# Shaping a minibinder against a DUF3253 protein

The target is a DUF3253 domain-containing protein from Acidobacteriaceae.

Target sequence: MKREESTIRATILHLLKQRGEGKTICPSEVARAIAGDTRSDWEPWMEPIRNVAAGMADEGRLQITQRGHPVNAATAKGPIRLRLP

Starting binder: GPPFTPAEEEVRENESFFVAALALLRENGAERTPAGRRILARVRRLFRKGKATAAALLALVREWRALRQ

Modelled complex:
């Protein structure tokens, strides 16, 4: 597993655990946790995070939602939220 | 060197040393001070350079603990 993918997975799970059951996080929150608050540092992480989250959802390790409803990350448009299944 | 605390041992054993070190630093207030923010920047720099070994990250965690006290 590539270091970037492993880092993203671990960060998603850590933030969700820290946030508490039933709560969601957004991809930009994951990006900032990894790279810090400088936009040019965290923004390049957004696409990789979305891709890793989709894979985690396919594995049943994550649920991806929009407006509170589960969605298919591959076809969803616009902002998504991440939560534990 | 001094023995690792339980929290430092968790970093050392974590599959993603980088994520664990950042979490530990933030949980211990590093983001709230200039010194802590410099430690966080050094952790992130090591990661970007592919040099974020467990030993290097634990050294920075220990540096923050010493500065905080």
């Amino acid at each position: 597993m590539k270091r970037e993918e492993s880092t993203i997975r671990a960060t998603i799970l850590h933030l969700l655990k820290q946030r508490g059951e039933g709560k969601t996080i957004c991809p930009s929150e994951v990006a900032r946790a990894i790279a810090g608050d400088t936009r040019s540092d965290w923004e390049p992480w957004m696409e990789p995070i979305r891709n890793v989250a989709a894979g985690m959802a396919d594995e049943g390790r994550l649920q991806i939602t929009q407006r509170g409803h589960p969605v298919n990350a591959a076809t969803a448009k616009g902002p998504i939220r991440l939560r534990l299944p | 060197g001094p023995p690792f605390t339980p929290a430092e041992e968790e970093v050392r054993e974590n599959e993603s040393f980088f994520v664990a070190a950042l979490a530990l630093l933030r949980e211990n207030g590093a983001e709230r001070t200039p010194a802590g923010r410099r430690i966080l920047a050094r952790v992130r720099r090591l990661f970007r350079k592919g040099k974020a070994t467990a030993a290097a990250l634990l050294a920075l965690v220990r540096e923050w603990r010493a500065l905080r006290q």

All structures and binding outcomes here are computed predictions, with no experimental measurements behind them.

## The binder's second helix and its neighbors

The first variant makes two swaps in the binder, F18L and A52S. F18, on the second helix, rests against the target's T7, while A52 sits in a loop with no lasting target contact. It seems that this pair, when placed in the starting design, is unfavorable to predicted binding. The variant has no reliable placement on the target. Losing the ring at the interface is a plausible cause, but the two swaps cannot be separated here.

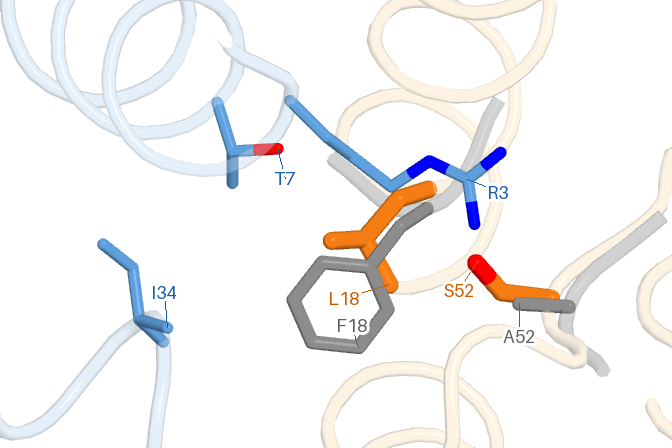
F18L and A52S with target residues R3, T7 and I34, showing old side chains in gray, new ones in orange and the target's residues in blue. Throughout, dashed lines are the polar contacts of just the one model drawn; the text follows the consensus of the predictions, so the two can differ.

Next come A23T and F47Q. The binder's A23 lies against the target's H14, and F47, on the third helix, meets the target's R3, T7 and W45. With these swaps, the binder is expected to bind less tightly. Again its position is uncertain. Both swaps put polar groups where nonpolar side chains met the target, and either could be responsible.

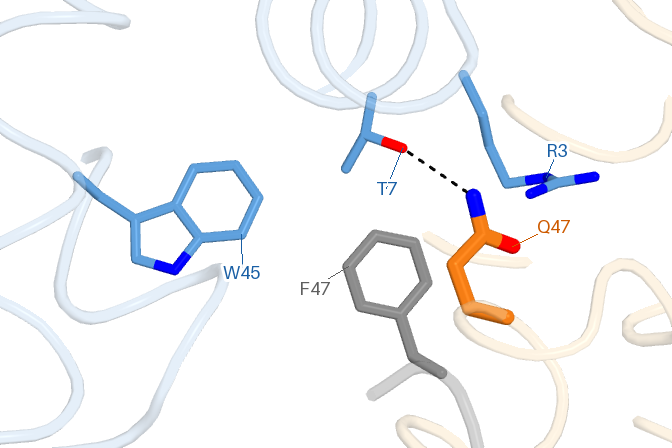
F47Q with target residues R3, T7 and W45.

V19I lengthens a binder side chain that touches the target's A10, T11 and H14. In this binder, V19I reduces predicted binding. No dependable bound arrangement emerges, so there are no new contacts to inspect. Isoleucine is only one carbon larger than valine, which hints at little spare room.

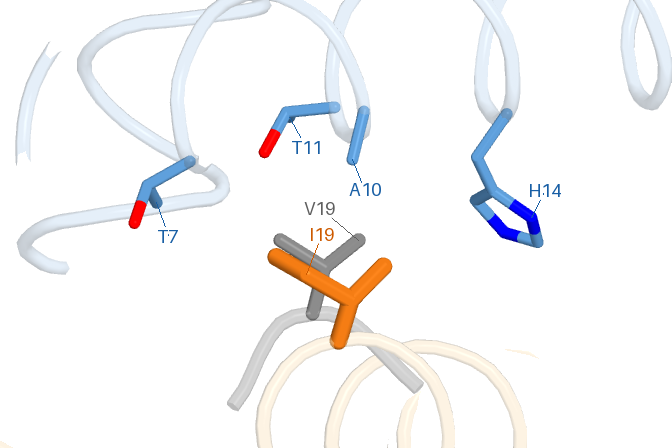
V19I with target residues T7, A10, T11 and H14.

L22I moves the branch point of a second-helix side chain that only grazes the target's A33 and I34. With L22I, the predicted hold on the target tightens greatly, and this variant becomes the running best.

I22 itself just brushes A33, so its own contacts do not explain the gain. Elsewhere, the binder's E15 forms a salt bridge with the target's R3, its R26 settles against A33, and its R44 adds a hydrogen bond to the backbone of R32, while V19 loses touch with T11. The new shape may let the binder seat itself differently.

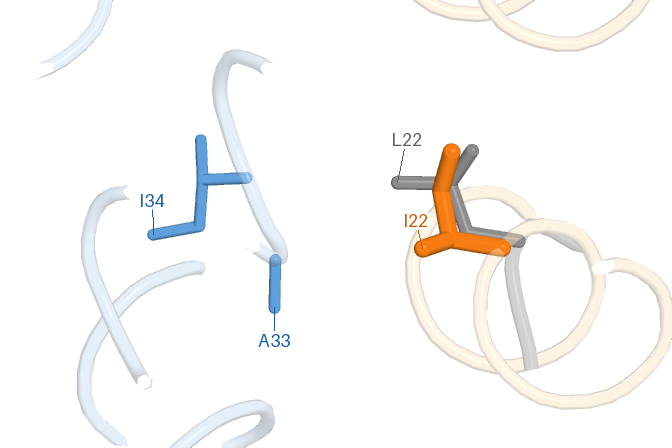
L22I with target residues A33 and I34.

## Around the target's R3 and T7

E15N changes a binder loop residue that leans on the target's R3, forms a salt bridge with it and hydrogen-bonds to S6. It seems that E15N, when placed in the running best, is unfavorable to predicted binding. N15 keeps a bond to S6 and finds the backbone of R3, but the salt bridge is gone. A shorter, neutral amide probably complements the arginine less well.

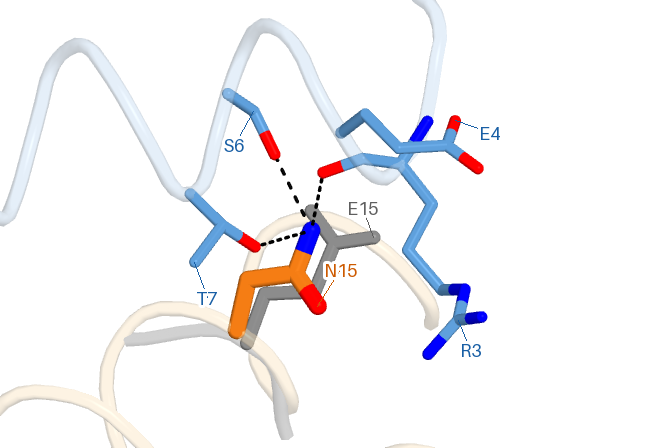
E15N with target residues R3, E4, S6 and T7.

F47H puts a smaller, polar ring in place of the phenylalanine, which in the running best lies against the target's T7 and W45. With F47H, the binder is expected to bind far less tightly. H47 hydrogen-bonds to R3 and T7, and the binder's E15 also gains a bond to T7, but the contact with W45 disappears. The added bonds apparently cannot replace a larger, nonpolar ring against the tryptophan.

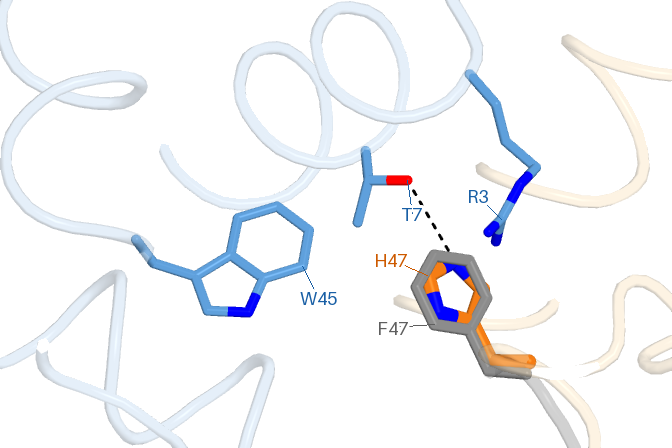
F47H with target residues R3, T7 and W45.

E15L makes the loop residue that pairs with the target's R3 and S6 hydrophobic. In this binder, E15L sharply reduces predicted binding. The binder adopts a different pose, with L15 against the target's A10 and H14. Leucine's side chain can form neither a salt bridge nor a hydrogen bond, so the glutamate may have been helping to set the orientation.

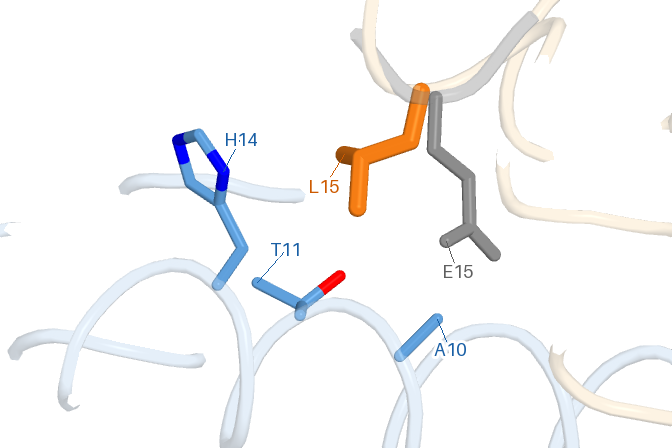
E15L with target residues A10, T11 and H14, the old binder laid onto the new pose.

F47I trades the ring beside the target's T7 and W45 for a branched aliphatic chain. With F47I, the predicted hold loosens greatly, and the binder's location becomes uncertain. Together with the histidine result, this suggests that the site wants a broad, flat, largely nonpolar face, and that hydrophobicity alone is not enough.

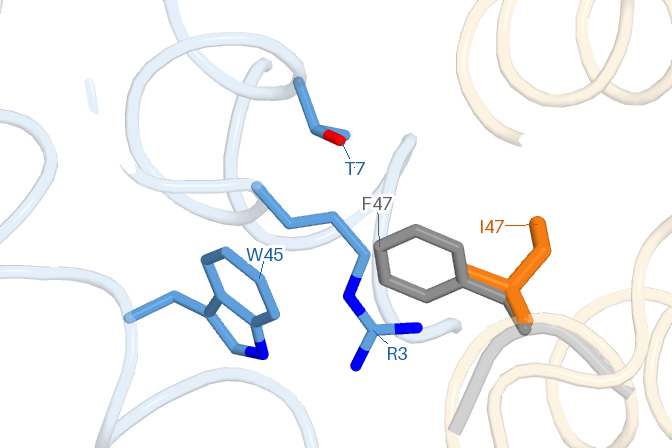
F47I with target residues R3, T7 and W45, the variant laid onto the earlier design's pose.

## Two sites along the target's first helix

A23F places a large ring where the binder's alanine touches only the target's H14. It seems that A23F, when placed in the running best, is favorable to predicted binding, and it is carried forward alongside L22I.

F23 spreads across the target's T11, H14, L15 and Q18, probably covering surface that a methyl group could not reach. The gain comes even though the E15 salt bridge and the contact between R26 and A33 are lost. The binder's E31 also no longer sits near the like charge of the target's D37, which may help.

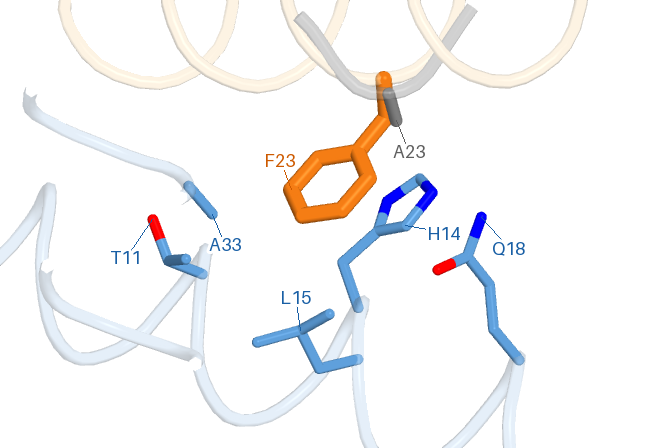
A23F with target residues T11, H14, L15, Q18 and A33.

F47W enlarges a ring that now contacts the target's R3, T7 and W45, while the residue's backbone hydrogen-bonds to R3. With F47W, the binder is expected to bind about as tightly, so the running best keeps its phenylalanine. W47 has the same partners and the same backbone bond. The site seems to accept a larger aromatic without rewarding it.

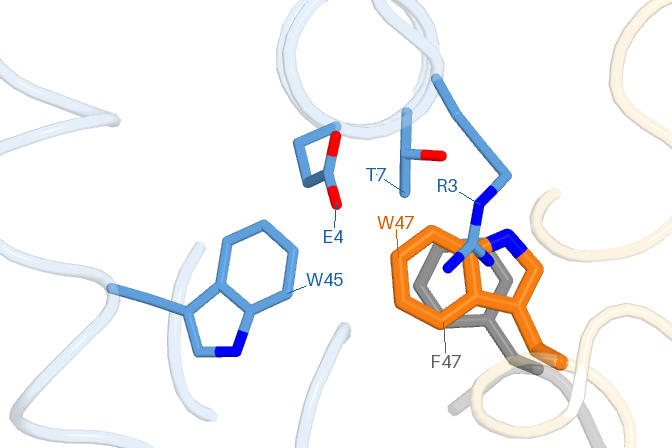
F47W with target residues R3, E4, T7 and W45.

F17G and F47Y arrive together. The binder's F17, on the second helix, has no persistent target contact, and F47 sits against R3, T7 and W45. In this binder, the pair boosts predicted binding, and both swaps join the running best.

G17 likewise stays out of steady contact. Y47 preserves the phenylalanine's interactions and adds a hydrogen bond to the target's T7. Unlike histidine, tyrosine gains that bond while still reaching W45. This is an appealing explanation, but neither swap is tested alone, so the credit stays with the pair.

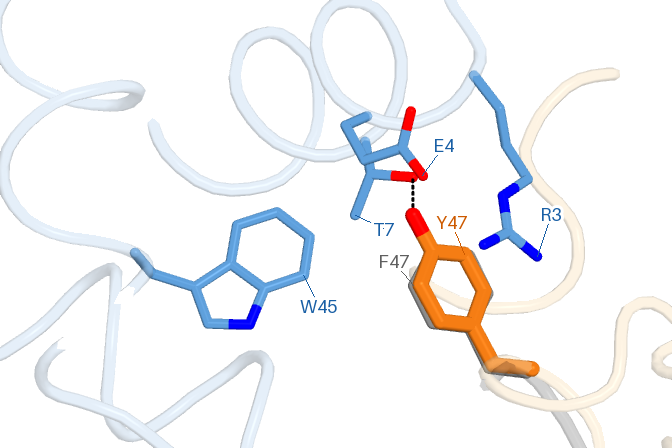
F47Y with target residues R3, E4, T7 and W45.

F23V and E27Y alter neighboring turns of the binder's second helix. In the running best, F23 covers the target's T11, H14 and L15, and E27 hydrogen-bonds to H14 and Q18. With these swaps, the predicted hold loosens.

V23 reaches only H14, and Y27 lies against Q18 without the glutamate's hydrogen bonds. The binder's V19 picks up T11 and H14, and R26 returns to A33, but this apparently does not compensate. The smaller covered patch, the lost bonds or both could account for the decline.

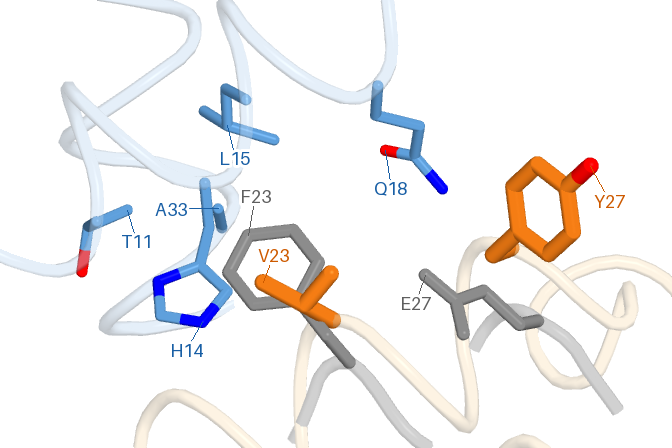
F23V and E27Y with target residues T11, H14, L15, Q18 and A33.

F23I and Y47L replace the binder's ring over T11, H14 and L15 and its ring against R3, T7 and W45. It seems that this pair, when placed in the running best, is strongly unfavorable to predicted binding. No trustworthy pose is found. Both replacements are hydrophobic but smaller and not flat, so the result fits a preference for aromatics without showing which site matters more.

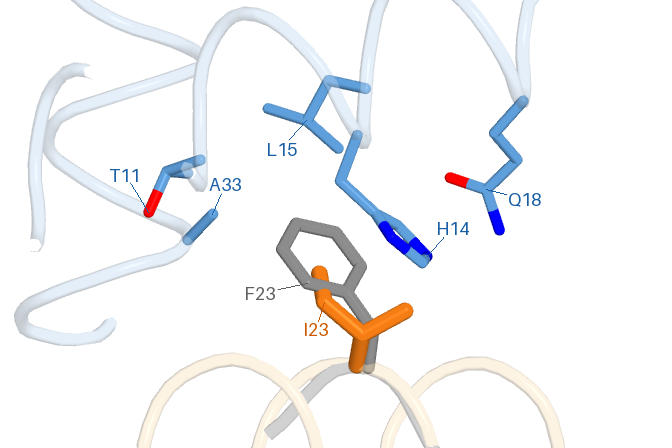
F23I with target residues T11, H14, L15, Q18 and A33.

## The center and flanks of the interface

V19I returns in a changed setting, where the binder's valine touches the target's T7 and A10. With V19I, the binder is expected to bind less tightly. I19 meets the same residues, so the contacts offer no clear explanation. Since isoleucine fares worse in both backgrounds, valine may simply fit the space between the helices better.

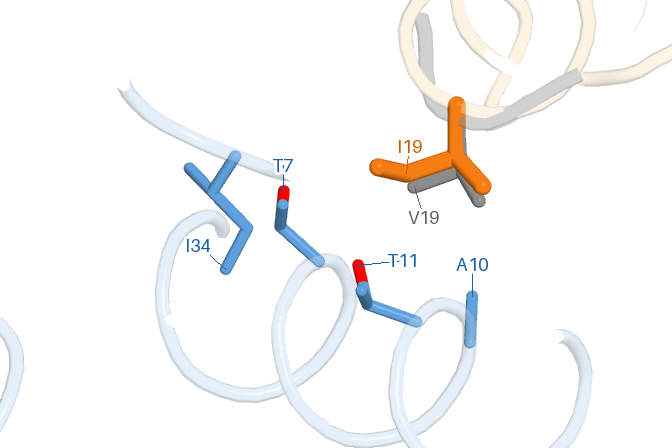
V19I with target residues T7, A10, T11 and I34.

F18L now appears alone, at a point where the binder's F18 spans the target's T7 and I34. In this binder, F18L sharply reduces predicted binding. L18 only skims T7 and no longer reaches I34, and the binder's E27 loses its hydrogen bond to H14. The ring probably bridges the two target helices and steadies the surrounding interface. It also makes F18L the likelier culprit in the first variant.

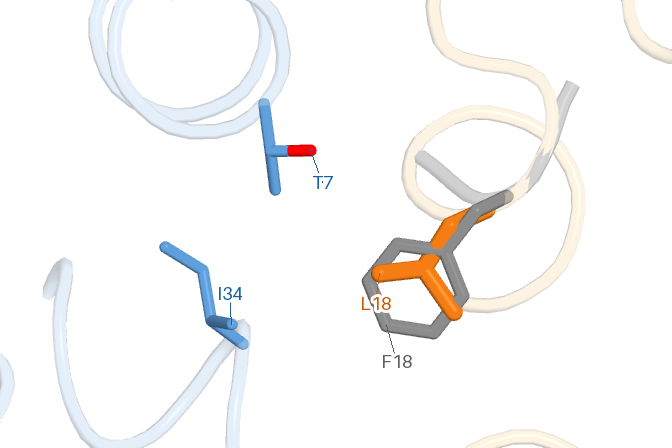
F18L with target residues T7 and I34.

F23E and Y47F put a charge in place of the ring over the target's T11, H14 and L15, and remove the hydroxyl from the ring that hydrogen-bonds to T7. With these swaps, the predicted hold loosens greatly, and the binder has no well-defined position. Phenylalanine served at position 47 in earlier designs, so suspicion falls on a charged glutamate facing a partly nonpolar patch, though this variant does not isolate it.

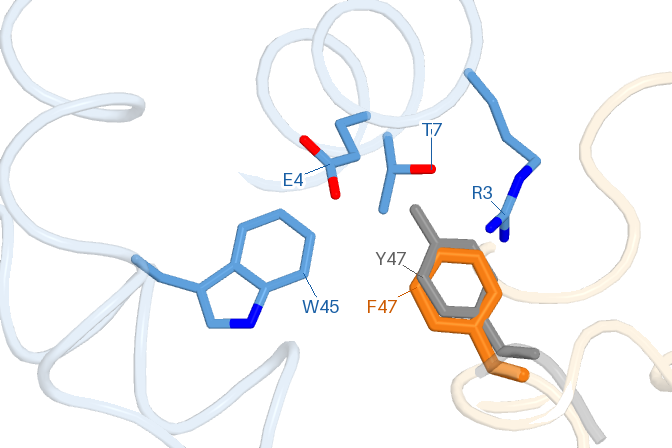
Y47F with target residues R3, E4, T7 and W45.

## What this target wants

The best design overall carries F17G, L22I, A23F and F47Y. It is predicted to bind far better than the starting design, and its interface is modelled with confidence.

Final binder: GPPFTPAEEEVRENESGFVAAIFLLRENGAERTPAGRRILARVRRLYRKGKATAAALLALVREWRALRQ

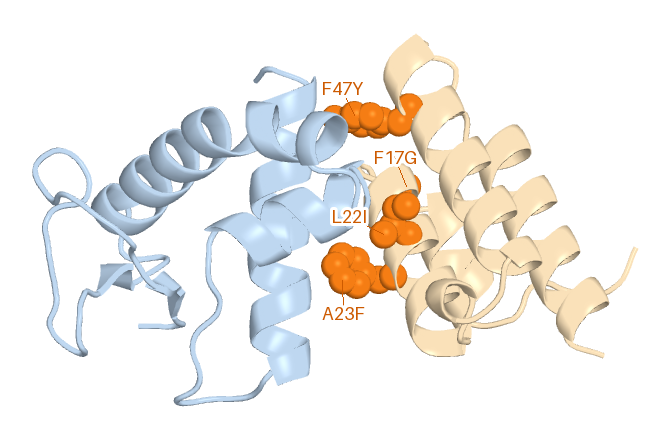
The whole final complex, with the target in pale blue, the binder in pale orange and side chains that differ from the start as orange spheres.

The predictions favor aromatic side chains at three binder positions: F18 across the target's T7 and I34, F23 over T11, H14 and L15, and a ring at 47 against R3, T7 and W45. Phenylalanine and tryptophan perform similarly at 47, while tyrosine, introduced with F17G, adds a hydrogen bond to T7. Among these rings, the predictions prefer a compact valine at 19, facing T7 and A10, and isoleucine over leucine at 22, despite its slight contact.

Polar binder residues complete the modelled interface. E27 hydrogen-bonds to the target's H14 and Q18, though it is never changed alone. R44, never varied, bonds to the backbone of A33 and I34 and lies along A35 and G36. Glutamate beats asparagine and leucine at 15, in tests made while its salt bridge to R3 is present.

The predictions argue against leucine at 18, isoleucine at 19, and histidine or isoleucine at 47. Every variant that gives up F23 also fares worse, although always with a second swap present. Above all, they disfavor giving up a well-placed aromatic contact, even in exchange for extra hydrogen bonds.